# Substitutions in a minibinder against a MalT-like TPR protein

The target was a MalT-like TPR region domain-containing protein from Hyphomicrobiales.

Target sequence: MCQNAAERTALGVSWYQARYLCMLATAYAQAGQAERGLRVVAEAKDLVARSEEHMWEGELARIEGELMRVHGASAPEIEACFARAIAITRAQGAKSLELRAVLNIAHLWCDQGRRNDARALLTSTFSWFTEGFETADLRAAKALLDELT

Starting binder: MSEEEKEEAEQLKQALKEQFREFIEEEGEDEFLEFYEEISSHGILKKYSAKDFSNPKELIDELVDELMEEVEEEE

A model of the two together, with the target as the first chain:
């Protein structure tokens, strides 16, 4: 994830627009309005495809997975979205966004009784962090790890 | 708008406000103001309202009101 204004400015307006669409799609998921949220994701994907801005591609896949879950899609379809989000963010070195996607898939696996799979992935991902433990994502990761261990 | 549509709009509105509150918590007020200016000045919003705010909650409310107008116009 871009961490300062200079990096964001260098990426141009498409970075801000893509981020806004991510937030809007997340809001639709939280509001239970999955069909509208999925249309926002489609718009965001088109924006990313038209621009050279790819920072939010992995986060979009994660949000798509959340929207599919809210929509009532099958567990394999939801898992595929989260797995794609993890692969993209990992390739980009976007560790905070990767952790967020790992949390999603770990929760999904716990719901399926795949406790050992969830613990292994979350342990591996959590071990990469040396700071930021007061952030919401790292607190959630620690809480889930404690429950799984 | 029907009663159901009003409830959906209010739910989205509150969820979107929470997204911007999280933005400020993670990135800070200065980054949020830059984000606001960029999305306003590049035609993502119909209204531009650069503000000198001592209260970020008021800016979030105003921004969400503007965004909800745009969402509603798209049907």
């Amino acid at each position: 994830m871009c961490q300062n204004a200079a990096e964001r400015t260098a990426l141009g307006v498409s970075w801000y627009q893509a981020r806004y669409l991510c937030m809007l799609a997340t809001a639709y998921a939280q509001a239970g309005q999955a069909e509208r949220g999925l249309r926002v994701v489609a718009e965001a994907k088109d924006l990313v495809a038209r621009s050279e801005e790819h920072m939010w591609e992995g986060e979009l896949a994660r949000i798509e997975g959340e929207l599919m879950r809210v929509h009532g899609a099958s567990a394999p379809e939801i898992e595929a979205c989260f797995a794609r989000a993890i692969a993209i963010t990992r390739a980009q070195g976007a560790k905070s966004l990767e952790l967020r996607a790992v949390l999603n898939i770990a929760h999904l696996w716990c719901d399926q009784g795949r406790r050992n799979d969830a613990r292994a992935l979350l342990t591996s991902t959590f071990s990469w962090f040396t700071e930021g433990f007061e952030t919401a994502d790292l607190r959630a990761a620690k809480a889930l790890l404690d429950e799984l261990t | 708008m029907s009663e159901e549509e009003k409830e959906e709009a209010e739910q989205l509105k509150q969820a979107l406000k929470e997204q911007f509150r999280e933005f400020i918590e993670e990135e800070g007020e200065d980054e949020f103001l830059e984000f606001y200016e960029e999305i306003s000045s590049h035609g993502i919003l119909k209204k531009y309202s650069a503000k000198d705010f001592s209260n970020p909650k008021e800016l979030i409310d105003e921004l969400v009101d503007e965004l909800m107008e745009e969402v509603e116009e798209e049907e």

All structures and effects on binding were computed, and none was tested experimentally.

## 1. L12M and E27L

In the starting binder, the initial baseline, L12 rested against target A27 and Y28, and E27 formed a salt bridge with target R19. With L12M and E27L introduced, predicted affinity fell. Methionine kept leucine's contacts and added target A31, so the lost salt bridge was the likelier cause.

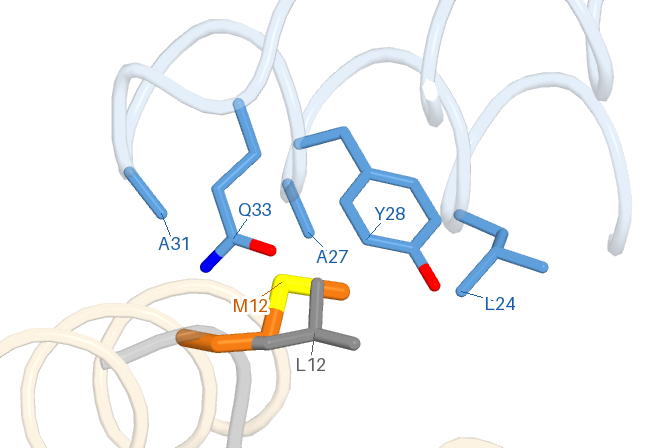
L12M near target A27, Y28 and A31, with the old side chain gray, the new one orange and target residues blue. In every panel, a dashed line is a polar contact in that particular model; the discussion ignores those that don't recur across predictions.

## 2. Q11Y and F23Q

Binder Q11 grazed target A31 and Q33, while F23 lay against target R19 and M23. Relative to the baseline, this mutant's computed affinity was sharply lowered. Tyrosine settled against target A31, but glutamine lost target M23. Removing a ring from that nonpolar contact probably outweighed any gain.

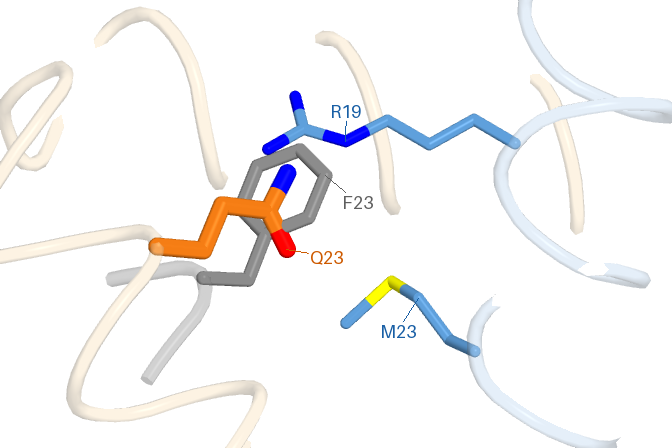
F23Q with target R19 and M23.

## 3. L16N and E31R

Binder L16 contacted target L24 and A27, and E31 paired with target R8. The predicted outlook for this mutant was strongly negative. The binder shifted, asparagine only brushed target A27, and the salt bridge disappeared. Either a polar group on a hydrophobic patch or a positive charge near arginine could have been responsible.

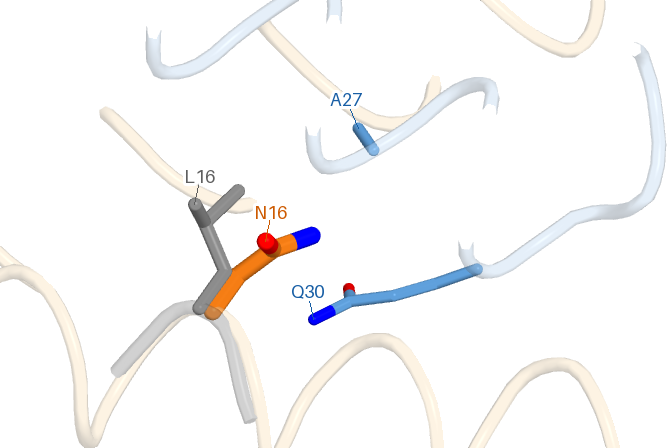
L16N with target A27 and Q30, the two binders superimposed.

## 4. E8P and F20H

Binder E8 touched target Q33 and made a backbone hydrogen bond to it, while F20 met target M23. With both substitutions in place, the modeled binder underperformed the baseline. Proline retained only the hydrogen bond, and histidine still reached target M23. Proline may have strained the first helix, or the more polar ring may have suited methionine less well.

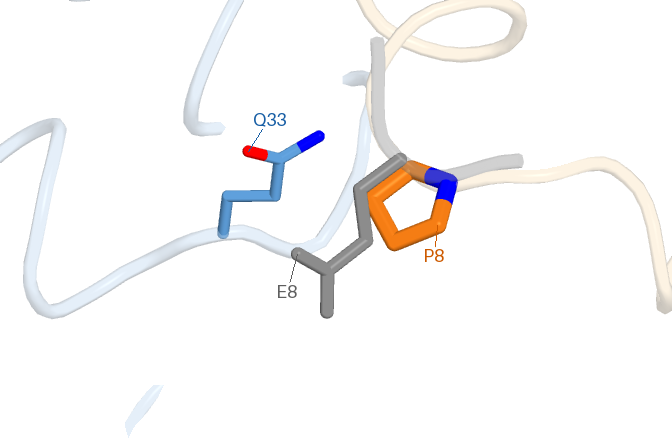
E8P with target Q33.

## 5. L12G and L67Y

Binder L12 covered target A27 and Y28, and L67 leaned on target Y20. With these substitutions applied, binding was predicted to be greatly reduced. Neither new residue held a steady contact, the binder moved, and its E8 lost the hydrogen bond to target Q33. Glycine, lacking a side chain, probably removed a hydrophobic anchor.

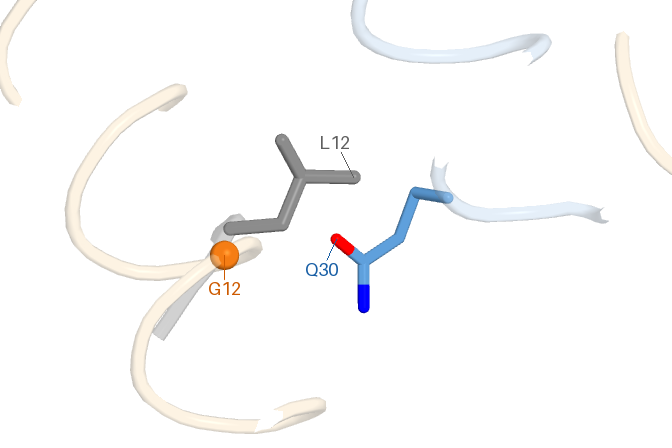
L12G with target Q30, the two binders superimposed.

## 6. E8L and L67S

Binder E8 and L67 contacted target Q33 and Y20, respectively. This mutant's estimated affinity stayed about level with the baseline, which was retained. Leucine preserved both the packing and the backbone hydrogen bond, which needed no acidic side chain. Serine let go of target Y20, but binder L16 and I39 now met that ring, perhaps compensating.

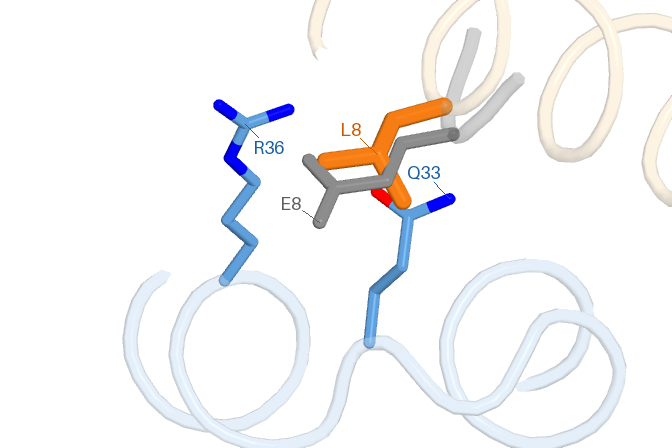
E8L with target Q33 and R36.

## 7. L16D and E31F

Binder L16 sat on target L24 and A27, while E31 offset the charge of target R8. When aspartate and phenylalanine replaced them, predicted affinity dropped steeply. No reliable binding arrangement emerged, so new contacts could not be assigned. Burying a charge and removing a salt bridge were both plausible penalties.

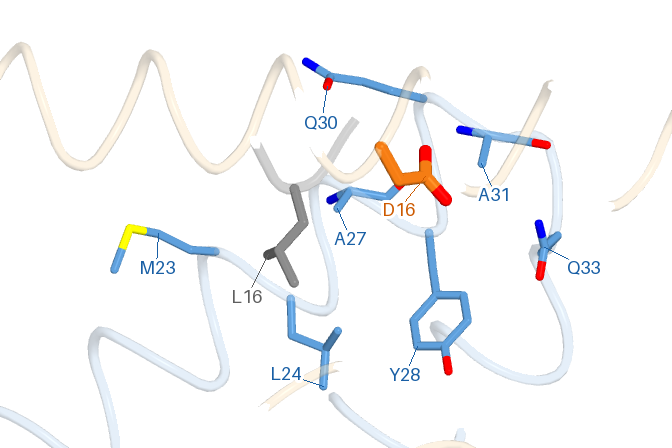
L16D placed in the baseline's pose, near target L24, A27 and Y28.

## 8. F23E and E27D

Binder F23 touched target R19 and M23, and E27 formed a salt bridge with the same arginine. Against the baseline, this mutant's computed affinity was much lower. The shorter aspartate scarcely reached target R19, while the new glutamate took over the salt bridge and still touched target M23. A charge pair apparently could not replace the aromatic ring, consistent with mutant 2.

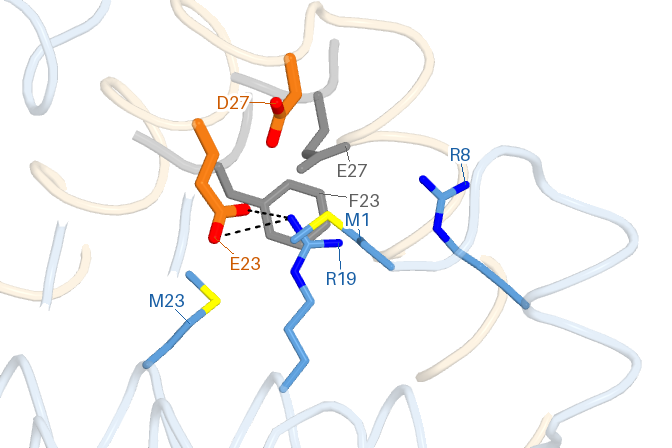
F23E and E27D with target R19 and M23.

## 9. A15G and F20Y

Binder A15 faced target A27, and F20 faced target M23. The modeled outlook for this pair was very unfavorable. The binder adopted a different pose, with glycine grazing target A136 and tyrosine still on target M23. Added helix flexibility or a poorly accommodated hydroxyl might have contributed, but the contacts did not distinguish them.

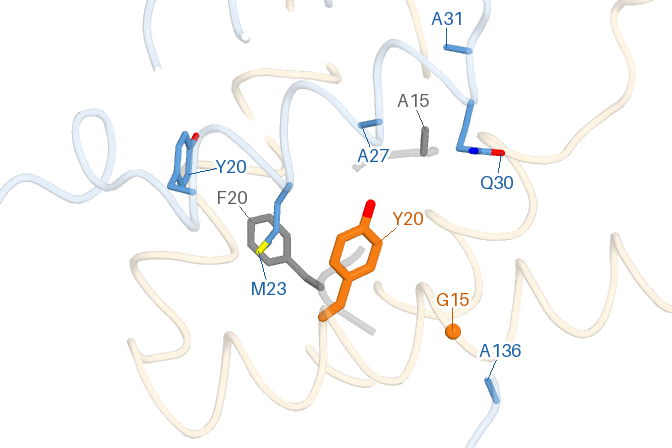
F20Y and A15G with target M23, A27 and A136.

## 10. L12F and I39Y

Binder L12 packed against target A27 and Y28, whereas I39 only skimmed target Y16. Carrying both aromatic substitutions, the binder was predicted to fall short of the baseline. Phenylalanine added target L24, and tyrosine reached target Y20. These extra contacts did not explain the decline, although the larger rings may have fitted awkwardly.

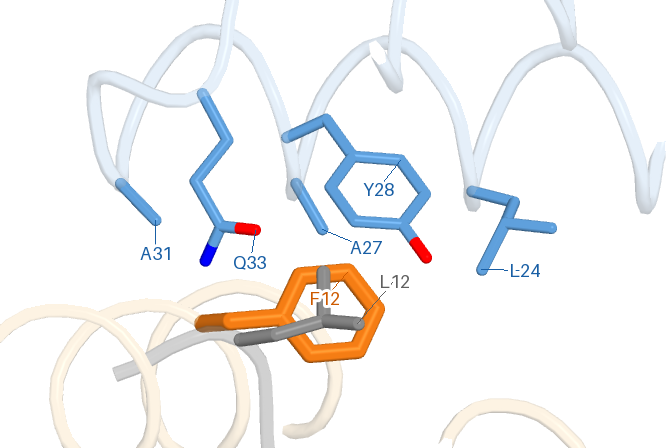
L12F with target L24, A27 and Y28.

## 11. Q19E and E34K

Binder Q19 lay against target M23 and T26, and E34 touched and hydrogen-bonded to target Y16. With these substitutions applied, predicted binding was roughly maintained, and the baseline stood. Glutamate kept glutamine's contacts. Lysine largely withdrew from target Y16, but binder E31 supplied a hydrogen bond there, possibly covering the loss.

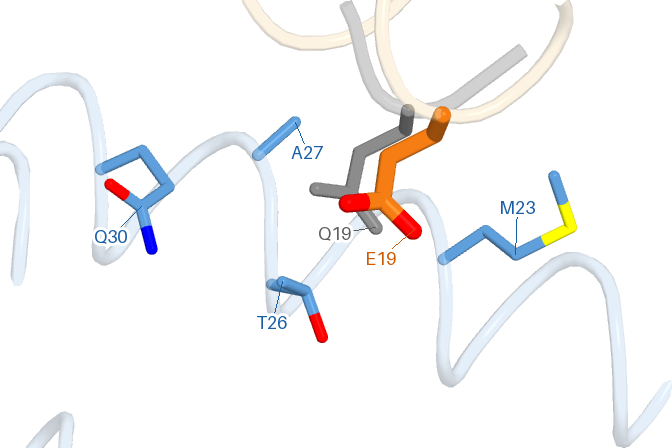
Q19E with target M23 and T26.

## 12. Q19V and F53N

Binder Q19 contacted target M23 and T26, while F53, in a loop, had no stable target partner. This mutant's estimated affinity rose above the baseline, and both substitutions were carried forward. Valine added target A27, and asparagine made no lasting contact. The binder shifted, bringing its I39 onto target Y20 and its I44 onto target V13, while its L67 left the interface. A compact nonpolar residue probably suited position 19, though neither substitution was tested alone.

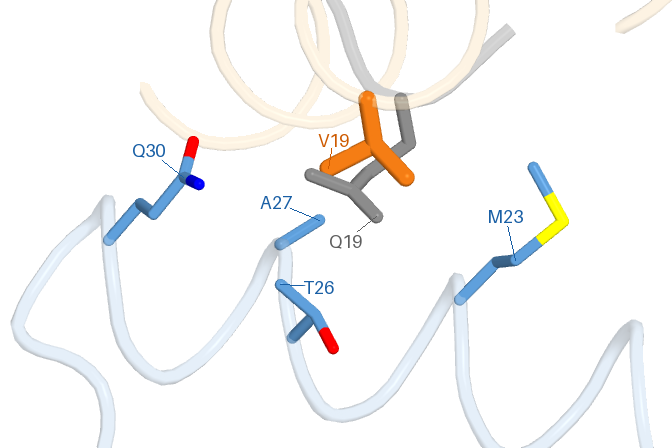
Q19V with target M23, T26 and A27.

## 13. E18K and I39L

In the new baseline, binder E18 brushed target Q30, and I39 rested on target Y16 and Y20. When both substitutions were made, predicted affinity declined. The new residues kept the same partners, but binder I44 lost target Y16. Leucine's different branching may have disturbed the neighboring packing, though the charge reversal could also have mattered.

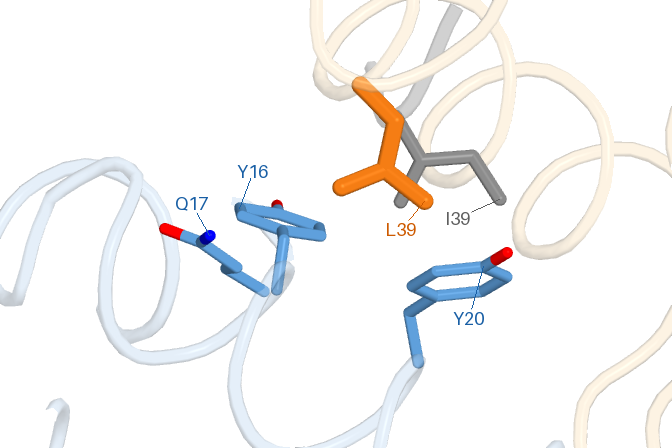
I39L with target Y16 and Y20.

## 14. E38Q and D52F

Binder E38 touched target Y16, while D52, in the third helix, had no consistent contact. Relative to the baseline, this mutant's computed affinity was raised, and it became the next baseline. Glutamine stayed on target Y16, and phenylalanine lay across target R39, V40 and E43. Binder Y48 also gained target Y20. The ring probably extended the interface by covering valine and the aliphatic stems of its charged neighbors, although E38Q may have contributed.

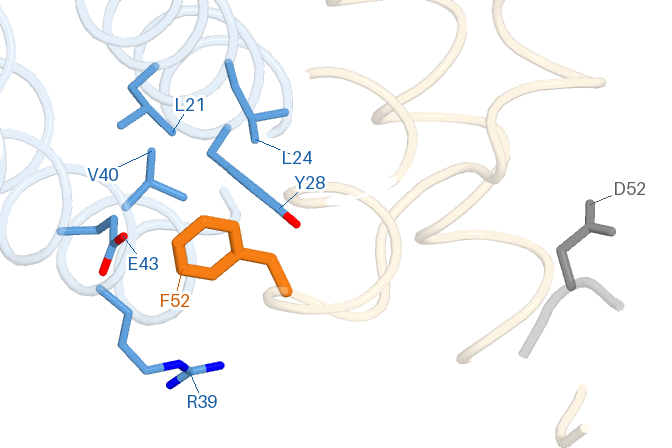
D52F with target R39, V40 and E43, the two binders superimposed.

## 15. A15G and A50E

Binder A15 met target A27, and A50 had no steady partner. The predicted outlook was about neutral, so neither substitution was kept. Glycine only grazed target A27 and Q30, and glutamate made no stable contact. This tolerance pointed toward F20Y as the problem in mutant 9, although the baseline had since changed.

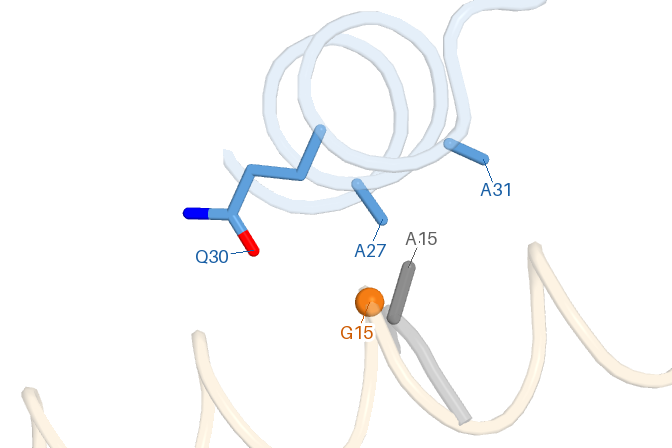
A15G with target A27 and Q30.

## 16. L16V and E34I

Binder L16 touched target A27, while E34 formed a salt bridge with target R8 and a hydrogen bond with target Y16. With both replaced, the modeled binder roughly matched the baseline, which was retained. Valine lightly touched target L24 and A27, and isoleucine traded the polar bonds for contact with target A5. The glutamate again appeared dispensable, and valine may have been tolerated because it kept position 16 nonpolar.

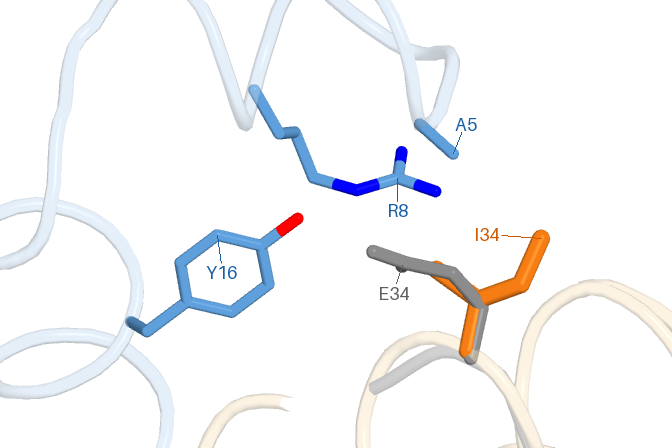
E34I with target A5, R8 and Y16.

## 17. F35A and I44T

Binder F35 nestled among target W15, Y16, R19, Y20 and M23, and I44 contacted target Y16, Q17 and Y20. With these substitutions applied, binding was expected to weaken. Alanine retained only target Y16. Threonine lost that tyrosine but hydrogen-bonded to target Q17, while binder Y48 lost its own bond to that glutamine and its contact with target Y20. The new hydrogen bond probably could not repay the lost hydrophobic packing.

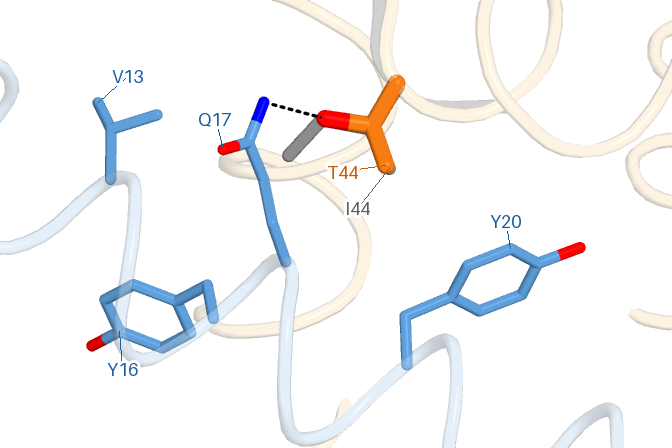
I44T with target Y16, Q17 and Y20.

## The resulting design

Mutant 14, carrying Q19V, E38Q, D52F and F53N, was the best overall. It was predicted to bind far better than the starting binder, with a confidently modeled interface.

Final binder: MSEEEKEEAEQLKQALKEVFREFIEEEGEDEFLEFYEQISSHGILKKYSAKFNSNPKELIDELVDELMEEVEEEE

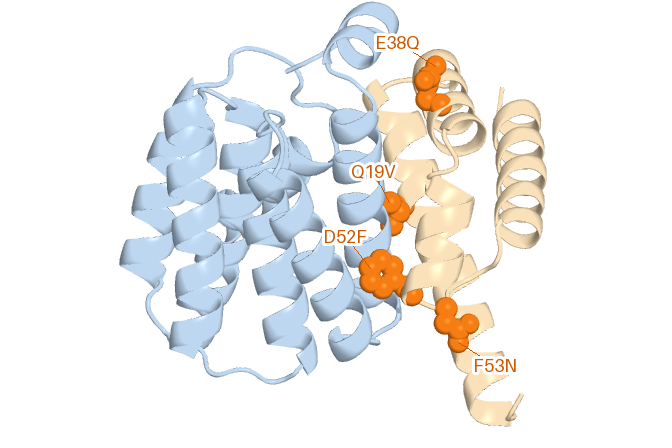
The final complex, with the target pale blue, the binder pale orange and the substituted side chains as orange spheres.

## What the predictions favored

Because substitutions came in pairs, preferences at single positions remained inferences. The predictions favored a nonpolar first helix against target M23, T26, A27 and Y28: leucine at binder position 12, leucine or valine at 16, valine at 19, and phenylalanine at 20 and 23. Farther along, they favored binder F35, I39 and I44 around target Y16 and Y20, with binder Y48 on target Q17 and Y20 and binder F52 over target V40.

Among charged contacts, binder E31 paired with target R8 seemed worth preserving, as did a full-length glutamate at 27, which paired with target R19 in the starting design. Binder E26 and K51 formed salt bridges with target R100 and E43 but were never varied. Positions 8, 15, 34 and 67 tolerated at least some change.

The patterns to avoid were polar residues at binder positions 16 and 23, more polar rings at 20, glycine at 12, extra bulk at 12 and 39 together, and smaller side chains at 35 and 44 together.